# Shaping a nanobody against a Hymenobacter DUF3828 protein

The target was a DUF3828 domain-containing protein from Hymenobacter: MKAKILRFLLLIGCLSTSPYYGVQAQNTSTDRQAIAMLKEFYVAYITASSEPPTTDALKKLAALPKKYCTAGLLRKINAQYQQGHLDADPFTQSQDVDLSWRNTLVVRRDVRGANFYSVTLGDDISRFKVVIQLTVLKQSNSFRISSIRSFKYKNF

The starting nanobody, numbered sequentially along its chain, was: QVQLQQSGGGLVQAGGSLRLSCAASGRTSSIKTSGWFRQAPGKEREFVGGINGSDGRITYADSVRGRFTISRDDAKATVYLQMNSLKPEDTAVYYCATGNFGSWGGLAFGIAIWGQGTQVTVSS

Folding the sequences together gives this model.
Amino acid sequence: MKAKILRFLLLIGCLSTSPYYGVQAQNTSTDRQAIAMLKEFYVAYITASSEPPTTDALKKLAALPKKYCTAGLLRKINAQYQQGHLDADPFTQSQDVDLSWRNTLVVRRDVRGANFYSVTLGDDISRFKVVIQLTVLKQSNSFRISSIRSFKYKNF
Amino acid sequence: QVQLQQSGGGLVQAGGSLRLSCAASGRTSSIKTSGWFRQAPGKEREFVGGINGSDGRITYADSVRGRFTISRDDAKATVYLQMNSLKPEDTAVYYCATGNFGSWGGLAFGIAIWGQGTQVTVSS
């Protein structure tokens, strides 16, 4: 009885001391919301950028960053523009846009940390694939892109 | 920095023609996308046509397609709007704009660099 209880308590103790499942579950919930926000932004942004520029499309392009980004990020983007350092779209890391990116868009939590996400743009044909690394500021009623970094082309 | 200087507007009779110019100065090698916009009295600024910097594709608003032609001279860092078969409803202040990347996002309001505007008046 003592040895069986000790073995059973150790097994229960191991299961009940597995805080990684609890932490992953909570991060997974806020991760789903952040991922949904990023998908919504990129679909809208790619659409407005890739279609013929109507007045409405250009107004959407101006409004989307204000809705989905922190003010701090927008100030950094504007500063890079003013310094002449911005020679590609910061959100797509590209001189171009391809409407088909909406259909192949991949948004995942990045292994670098809890607030890090990656957005993959590009096609399966070998010219290039773009991975954009982002951080998301998470608040109870708000998810906003807080920084952008990209160093990776995933050319096969 | 890039500065845009416009010229070529004025008064013309319906059916006439005008050519607008938009000359860039400063760091002109950064210019990738160019566009023309217009604003009639009491109306919002609207897109007229533009050059996509990634593929050179030229796009026009439906209201001007077939009558207006956009061209550029890279050596002069100048974009042109040739306006033919002008109508009274083409009366507006015309603005050029430029962006530093090839996608249409470079012309988004608040990012684009704007010329000072030039008046076009088409009398009936």
């Amino acid at each position: 009885m003592k040895a069986k209880i000790l073995r059973f308590l150790l097994l229960i103790g191991c299961l009940s001391t597995s805080p990684y499942y609890g932490v992953q579950a909570q991060n997974t919930s806020t991760d789903r919301q952040a991922i949904a926000m990023l998908k919504e932004f990129y679909v809208a942004y790619i659409t407005a950028s890739s279609e013929p520029p109507t007045t409405d499309a250009l107004k959407k392009l101006a409004a989307l960053p204000k809705k989905y980004c922190t003010a701090g990020l927008l100030r950094k983007i504007n500063a890079q523009y003013q310094q002449g350092h911005l020679d590609a779209d910061p959100f797509t890391q590209s001189q171009d846009v391809d409407l088909s990116w909406r259909n192949t868009l991949v948004v995942r939590r990045d292994v670098r940390g809890a607030n890090f996400y990656s957005v993959t743009l590009g096609d399966d044909i070998s010219r290039f694939k773009v991975v954009i690394q982002l951080t998301v500021l998470k608040q109870s009623n708000s998810f906003r892109i807080s920084s952008i970094r990209s160093f990776k082309y995933k050319n096969f | 920095q890039v500065q845009l200087q416009q010229s070529g507007g004025g008064l013309v009779q319906a059916g006439g023609s005008l050519r607008l110019s938009c000359a860039a100065s400063g760091r002109t090698s950064s210019i990738k996308t160019s566009g023309w916009f217009r604003q009639a009295p009491g109306k919002e600024r609207e897109f007229v046509g533009g050059i996509n910097g990634s593929d050179g594709r030229i796009t026009y608003a439906d209201s001007v397609r077939g009558r207006f032609t956009i061209s550029r001279d890279d050596a002069k860092a100048t974009v042109y709007l040739q306006m033919n078969s002008l109508k009274p409803e083409d009366t507006a202040v015309y603005y050029c704009a430029t962006g530093n990347f090839g996608s249409w996002g470079g012309l988004a309001f608040g990012i684009a660099i704007w010329g000072q505007g030039t008046q076009v008046t088409v009398s009936s």

All structures and binding effects here came from computation, not measurement.

## CDR2 and the target's Asp96

Phenylalanine in place of the binder's Ser54, with alanine in place of Gly102, was predicted to make it less potent than the starting design, the first baseline. Ser54, in CDR2, had hydrogen-bonded to target Asp96, while Gly102, in CDR3, had paired backbones with target Gln95. The mutant had no reliable pose, and neither swap could be singled out.

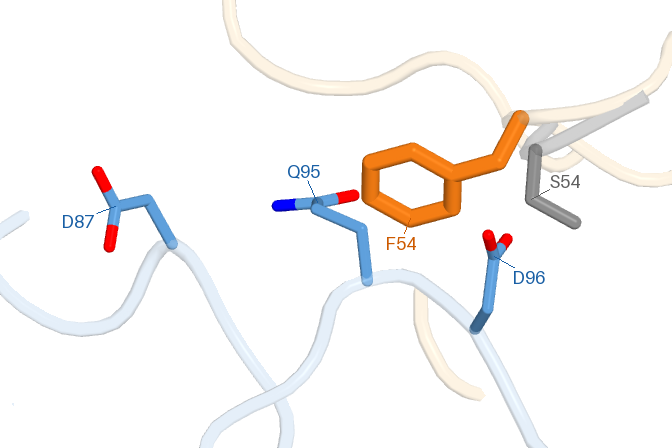
Phenylalanine (orange) in place of Ser54 (gray), overlaid on the baseline pose near target Asp87, Gln95 and Asp96 (blue). The close-ups each come from a single predicted structure, whose polar contacts are dashed; a bond that most other predictions lack is treated as absent in the text.

The binder with just proline in place of Ser54 was a weaker predicted hit than the baseline. Its placement was uncertain, but proline, like phenylalanine, lacks serine's hydroxyl, suggesting that the hydrogen bond to target Asp96 mattered.

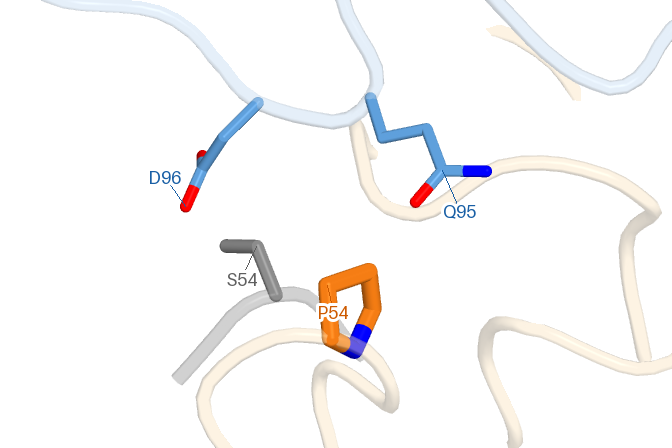
Proline in place of Ser54, beside target Gln95 and Asp96.

## CDR3 along the target's helices

The mutant with glutamate in place of Asn100 and tyrosine in place of Ala108 probably bound less strongly, going by the prediction. Asn100 had rested against target Tyr81, and Ala108 against target Leu61 and Ala62. Added charge or bulk may have suited these helices poorly, though no dependable pose showed how.

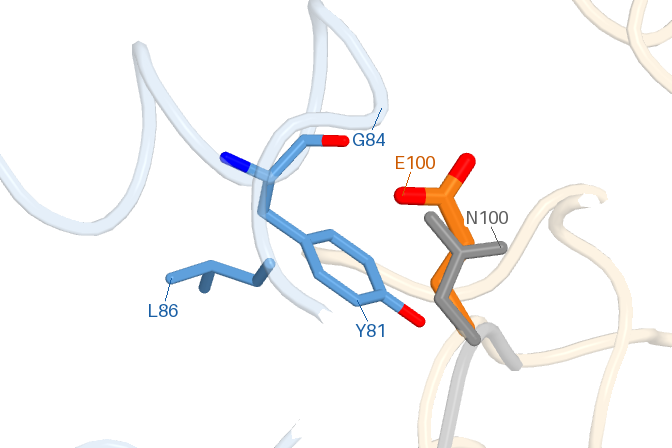
Glutamate in place of Asn100, near target Tyr81, Gly84 and Leu86.

With serine in place of Gly102, glutamate in place of Trp104 and leucine in place of Ile111, the binder was expected to bind far less tightly. The original residues had met target Gln95, Pro53 and Tyr81, respectively; the new contacts were unresolved. Aromatic rings stack well on proline, making the trade of tryptophan for a carboxylate a plausible suspect.

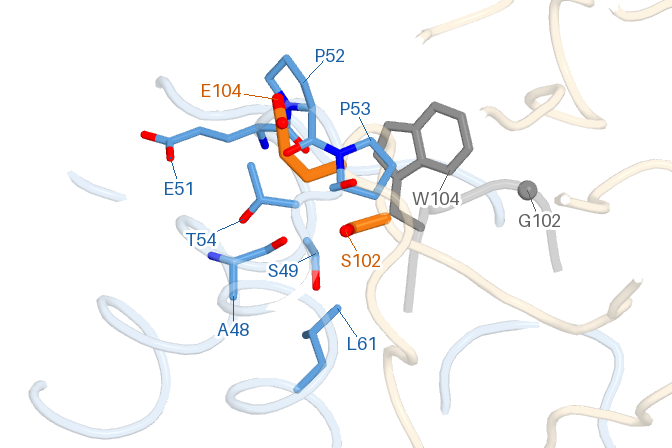
Glutamate in place of Trp104 and serine in place of Gly102, overlaid on the baseline pose near target Ser49, Glu51 and Pro53.

Bearing asparagine in place of Ile111, the binder had about the same predicted binding strength, and the swap was not kept. Asn111 still leaned on target Tyr81 and added a backbone hydrogen bond to it, so a polar residue appeared tolerable here. Elsewhere, binder Lys32 reached target Gln95 and binder Asn100 bonded to the backbone of target Leu86, while binder Phe47 lost its hydrogen bond to target Thr55.

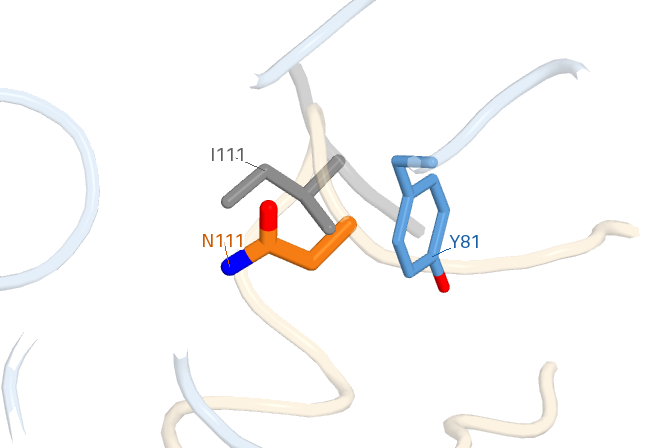
Asparagine in place of Ile111, beside target Tyr81.

With threonine in place of Arg27, lysine in place of Phe101 and tryptophan in place of Phe109, the modelled association seemed to deteriorate. Position 27, in CDR1, contributed little contact either way. Lys101 kept target Gln95 but lost Ala88 and Asp89. Position 109 left target Lys59, hydrogen-bonding to target Tyr45 and settling against Pro65, Ile77, Pro90 and Phe91. The binder shifted, shedding contacts with target Pro53, Thr55 and Tyr81, which may have outweighed the new packing.

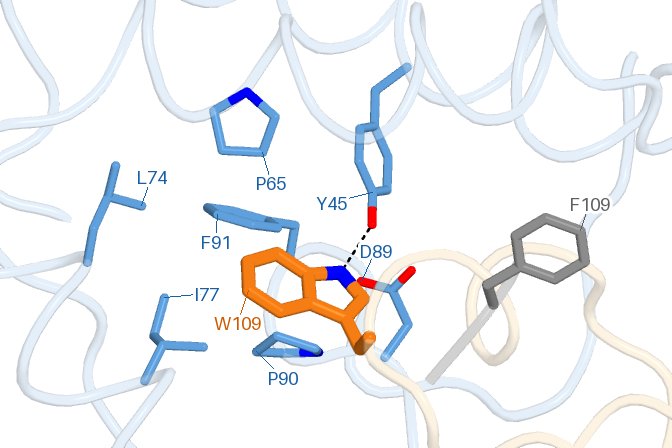
Tryptophan in place of Phe109 near target Tyr45, Pro65, Ile77 and Phe91, with the old binder overlaid on the new pose.

Valine in place of Trp104, with leucine in place of Ala108, was predicted to render the binder far less potent. No convincing pose emerged. Valine may have covered too little of target Pro53, or leucine may have crowded target Leu61 and Ala62.

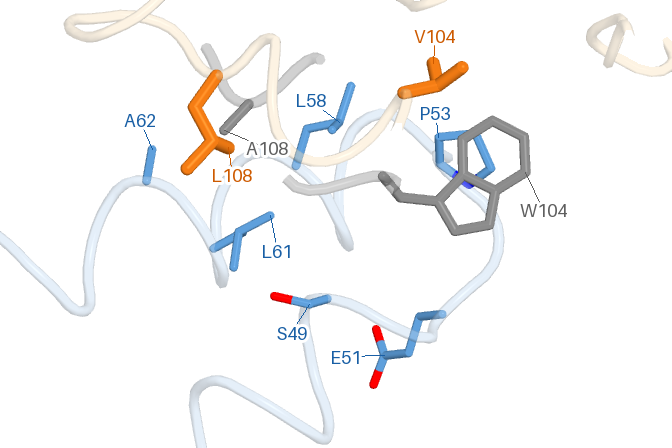
Valine in place of Trp104 and leucine in place of Ala108, near target Pro53, Leu58, Leu61 and Ala62.

The binder with tryptophan in place of Ser103, tyrosine in place of Ile111 and leucine in place of Ile113 was a weaker computed hit. Ser103 had paired backbones with target Gln95, and both isoleucines had touched target Tyr81. Two new rings may have been hard to accommodate, but the pose was too uncertain to tell.

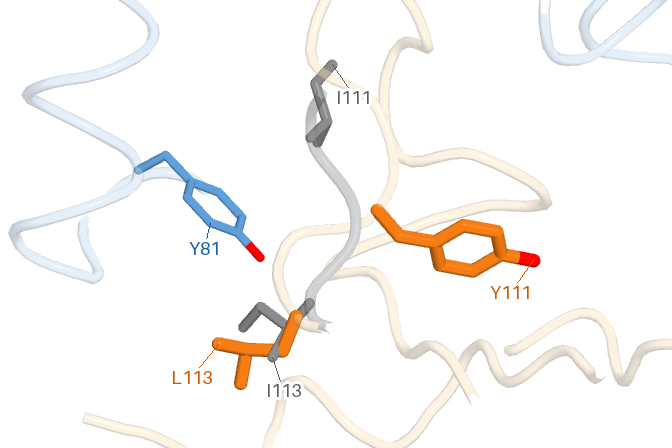
Tyrosine in place of Ile111 and leucine in place of Ile113, overlaid on the baseline pose beside target Tyr81.

The mutant with phenylalanine in place of Leu107 and aspartate in place of Ala108 probably bound less strongly, as modelled, and could not be placed reliably. Leu107 had only grazed target Leu58. Aspartate would have brought a charge toward target Leu61 and Ala62, a likely mismatch for that nonpolar surface.

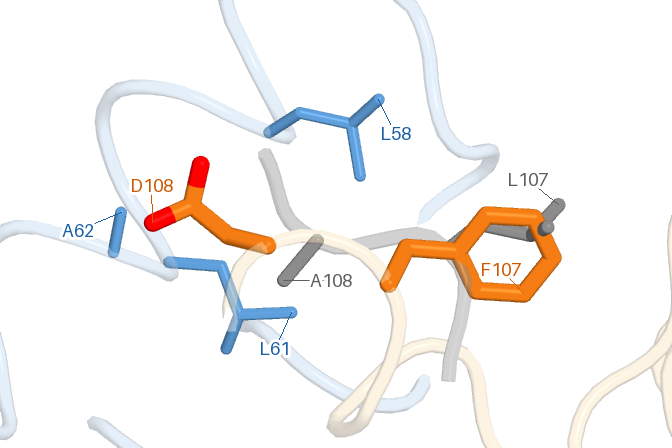
Phenylalanine in place of Leu107 and aspartate in place of Ala108, near target Leu58, Leu61 and Ala62.

## CDR3 beside the target's Gln95 and Tyr81

With arginine in place of Gly102, the binder was expected to bind more tightly, and this mutant became the baseline. Arg102 retained the backbone pairing with target Gln95, added another hydrogen bond to it, and lay along Gln95 and Asp96, forming a salt bridge with the latter. Binder Asn100 also gained a backbone hydrogen bond to target Gln95. A long, positive side chain apparently suited this acidic loop.

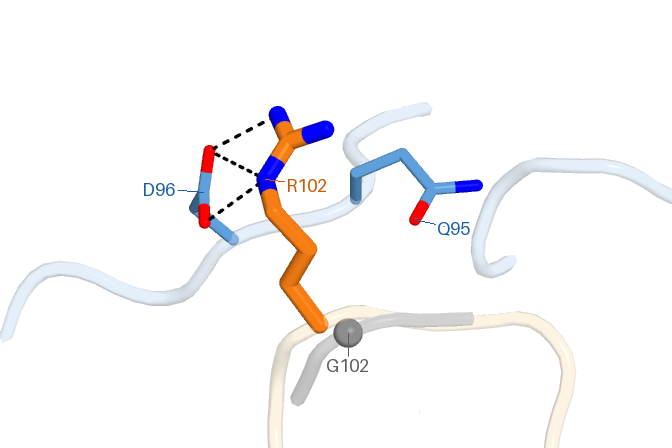
Arginine in place of Gly102, beside target Gln95 and Asp96.

Bearing methionine in place of Gly99, tryptophan in place of Phe101 and phenylalanine in place of Ala108, the binder was predicted to bind far less strongly than the new baseline. Gly99 had skimmed target Tyr81, Phe101 had nestled against target Tyr81 and Asp87 through Asp89, and Ala108 had met target Leu61. Every swap added bulk, so crowding was plausible, though no trustworthy pose confirmed it.

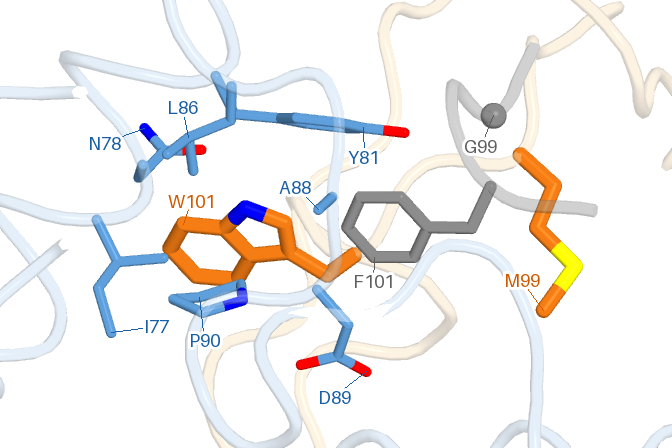
Tryptophan in place of Phe101 and methionine in place of Gly99, overlaid on the baseline pose near target Tyr81, Ala88 and Asp89.

With proline in place of Asn100 and leucine in place of Ile111, the computed association seemed to improve, and both swaps were carried forward. Pro100 lost a hydrogen bond to target Tyr81 but stayed against it and kept the bond to target Gln95. Leu111 reached target Ile77 as well as Tyr81. Binder Phe37, Gly105 and Phe109 gained contacts with target Pro53, Tyr45 and Phe41, respectively, while binder Arg27 lost a hydrogen bond to target Gly84. A stiffer loop, broader nonpolar packing or both could have helped.

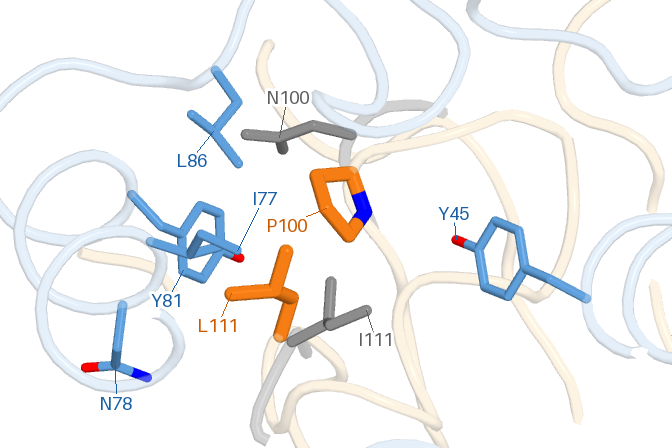
Proline in place of Asn100 and leucine in place of Ile111, near target Ile77 and Tyr81.

## The middle of CDR3 and the target's Pro53

Threonine in place of Ser103, with tyrosine in place of Trp104, was predicted to leave the binder far less potent. Ser103 had bonded to the backbone of target Gln95 and touched Val97, while Trp104 had rested on target Pro53. Threonine's branching may have disturbed the backbone pairing, but the mutant's contacts were unresolved.

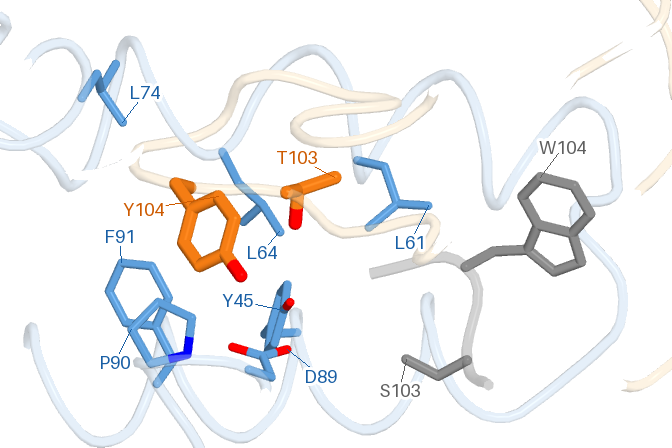
Tyrosine in place of Trp104 and threonine in place of Ser103, overlaid on the baseline pose, with target Tyr45, Leu61, Pro90 and Phe91.

The binder with tyrosine in place of Trp104, alanine in place of Gly105 and isoleucine in place of Phe109 was a stronger predicted hit and became the baseline. Tyr104 still covered target Pro53, while Ala105 gave up a backbone hydrogen bond to target Tyr45. Ile109 kept target Pro65 and Phe91, exchanging Phe41, Tyr45 and Leu74 for Leu61.

In the binder's framework, Glu46 and Phe47 gained contacts around target Thr54 and Thr55, although binder Phe37, Thr59 and Ser103 lost some packing. No single swap could take the credit, but tyrosine's acceptance here cast suspicion on Thr103 in the previous mutant.

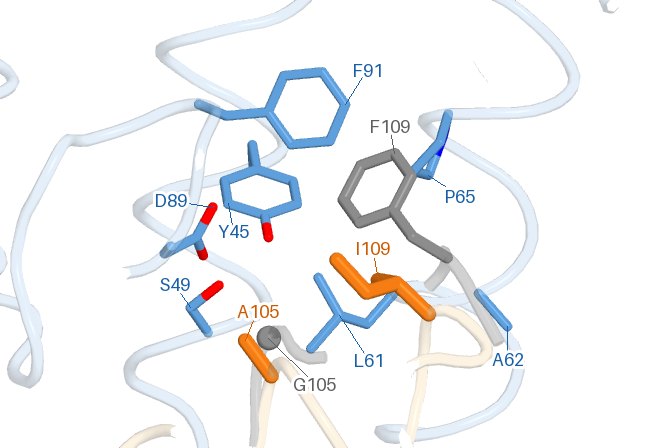
Isoleucine in place of Phe109 and alanine in place of Gly105, near target Tyr45, Leu61, Pro65 and Phe91.

The mutant with proline in place of Phe101 and threonine in place of Tyr104 probably bound far less strongly, according to the prediction. It removed one ring from target Ala88, Asp89, Pro90 and Gln95, and another from target Pro53. Lost aromatic packing was a likely cause, though no firm pose emerged.

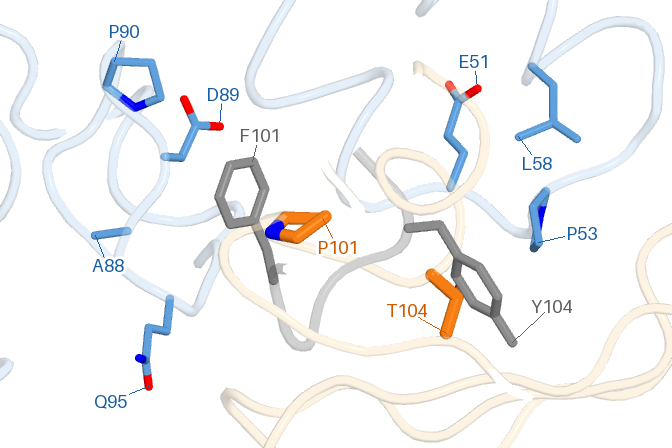
Proline in place of Phe101 and threonine in place of Tyr104, near target Pro53, Ala88, Asp89 and Pro90.

## The whole interface

The best design carried Pro100, Arg102, Tyr104, Ala105, Ile109 and Leu111, all in CDR3, and was predicted to bind far better than the start.

Its sequence was: QVQLQQSGGGLVQAGGSLRLSCAASGRTSSIKTSGWFRQAPGKEREFVGGINGSDGRITYADSVRGRFTISRDDAKATVYLQMNSLKPEDTAVYYCATGPFRSYAGLAIGLAIWGQGTQVTVSS

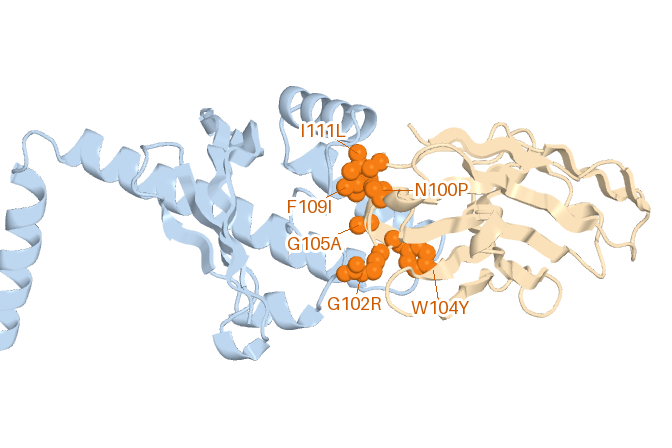
The final complex, with the target pale blue, the binder pale orange and the changed side chains as orange spheres.

Against the target's Gln95 and Asp96, the predictions favored a binder with arginine at 102 and serines at 54 and 103. They favored phenylalanine at 101 against target Ala88 through Pro90, and an aromatic ring at 104 over target Pro53. Binder Pro100, Leu111 and Ile113 suited target Tyr81, while binder Ile109 suited the nonpolar patch of target Leu61, Pro65 and Phe91. The unaltered framework also contributed: binder Phe37 and Phe47 met target Leu58, and binder Glu44 formed a salt bridge with target Lys59.

The predictions disfavored losing the binder's hydroxyl at 54, removing the aromatic ring at 101 or 104, enlarging 103, and adding bulk or charge at 108. Except at 54, those warnings came from combined swaps, so they reflected recurring patterns rather than isolated effects.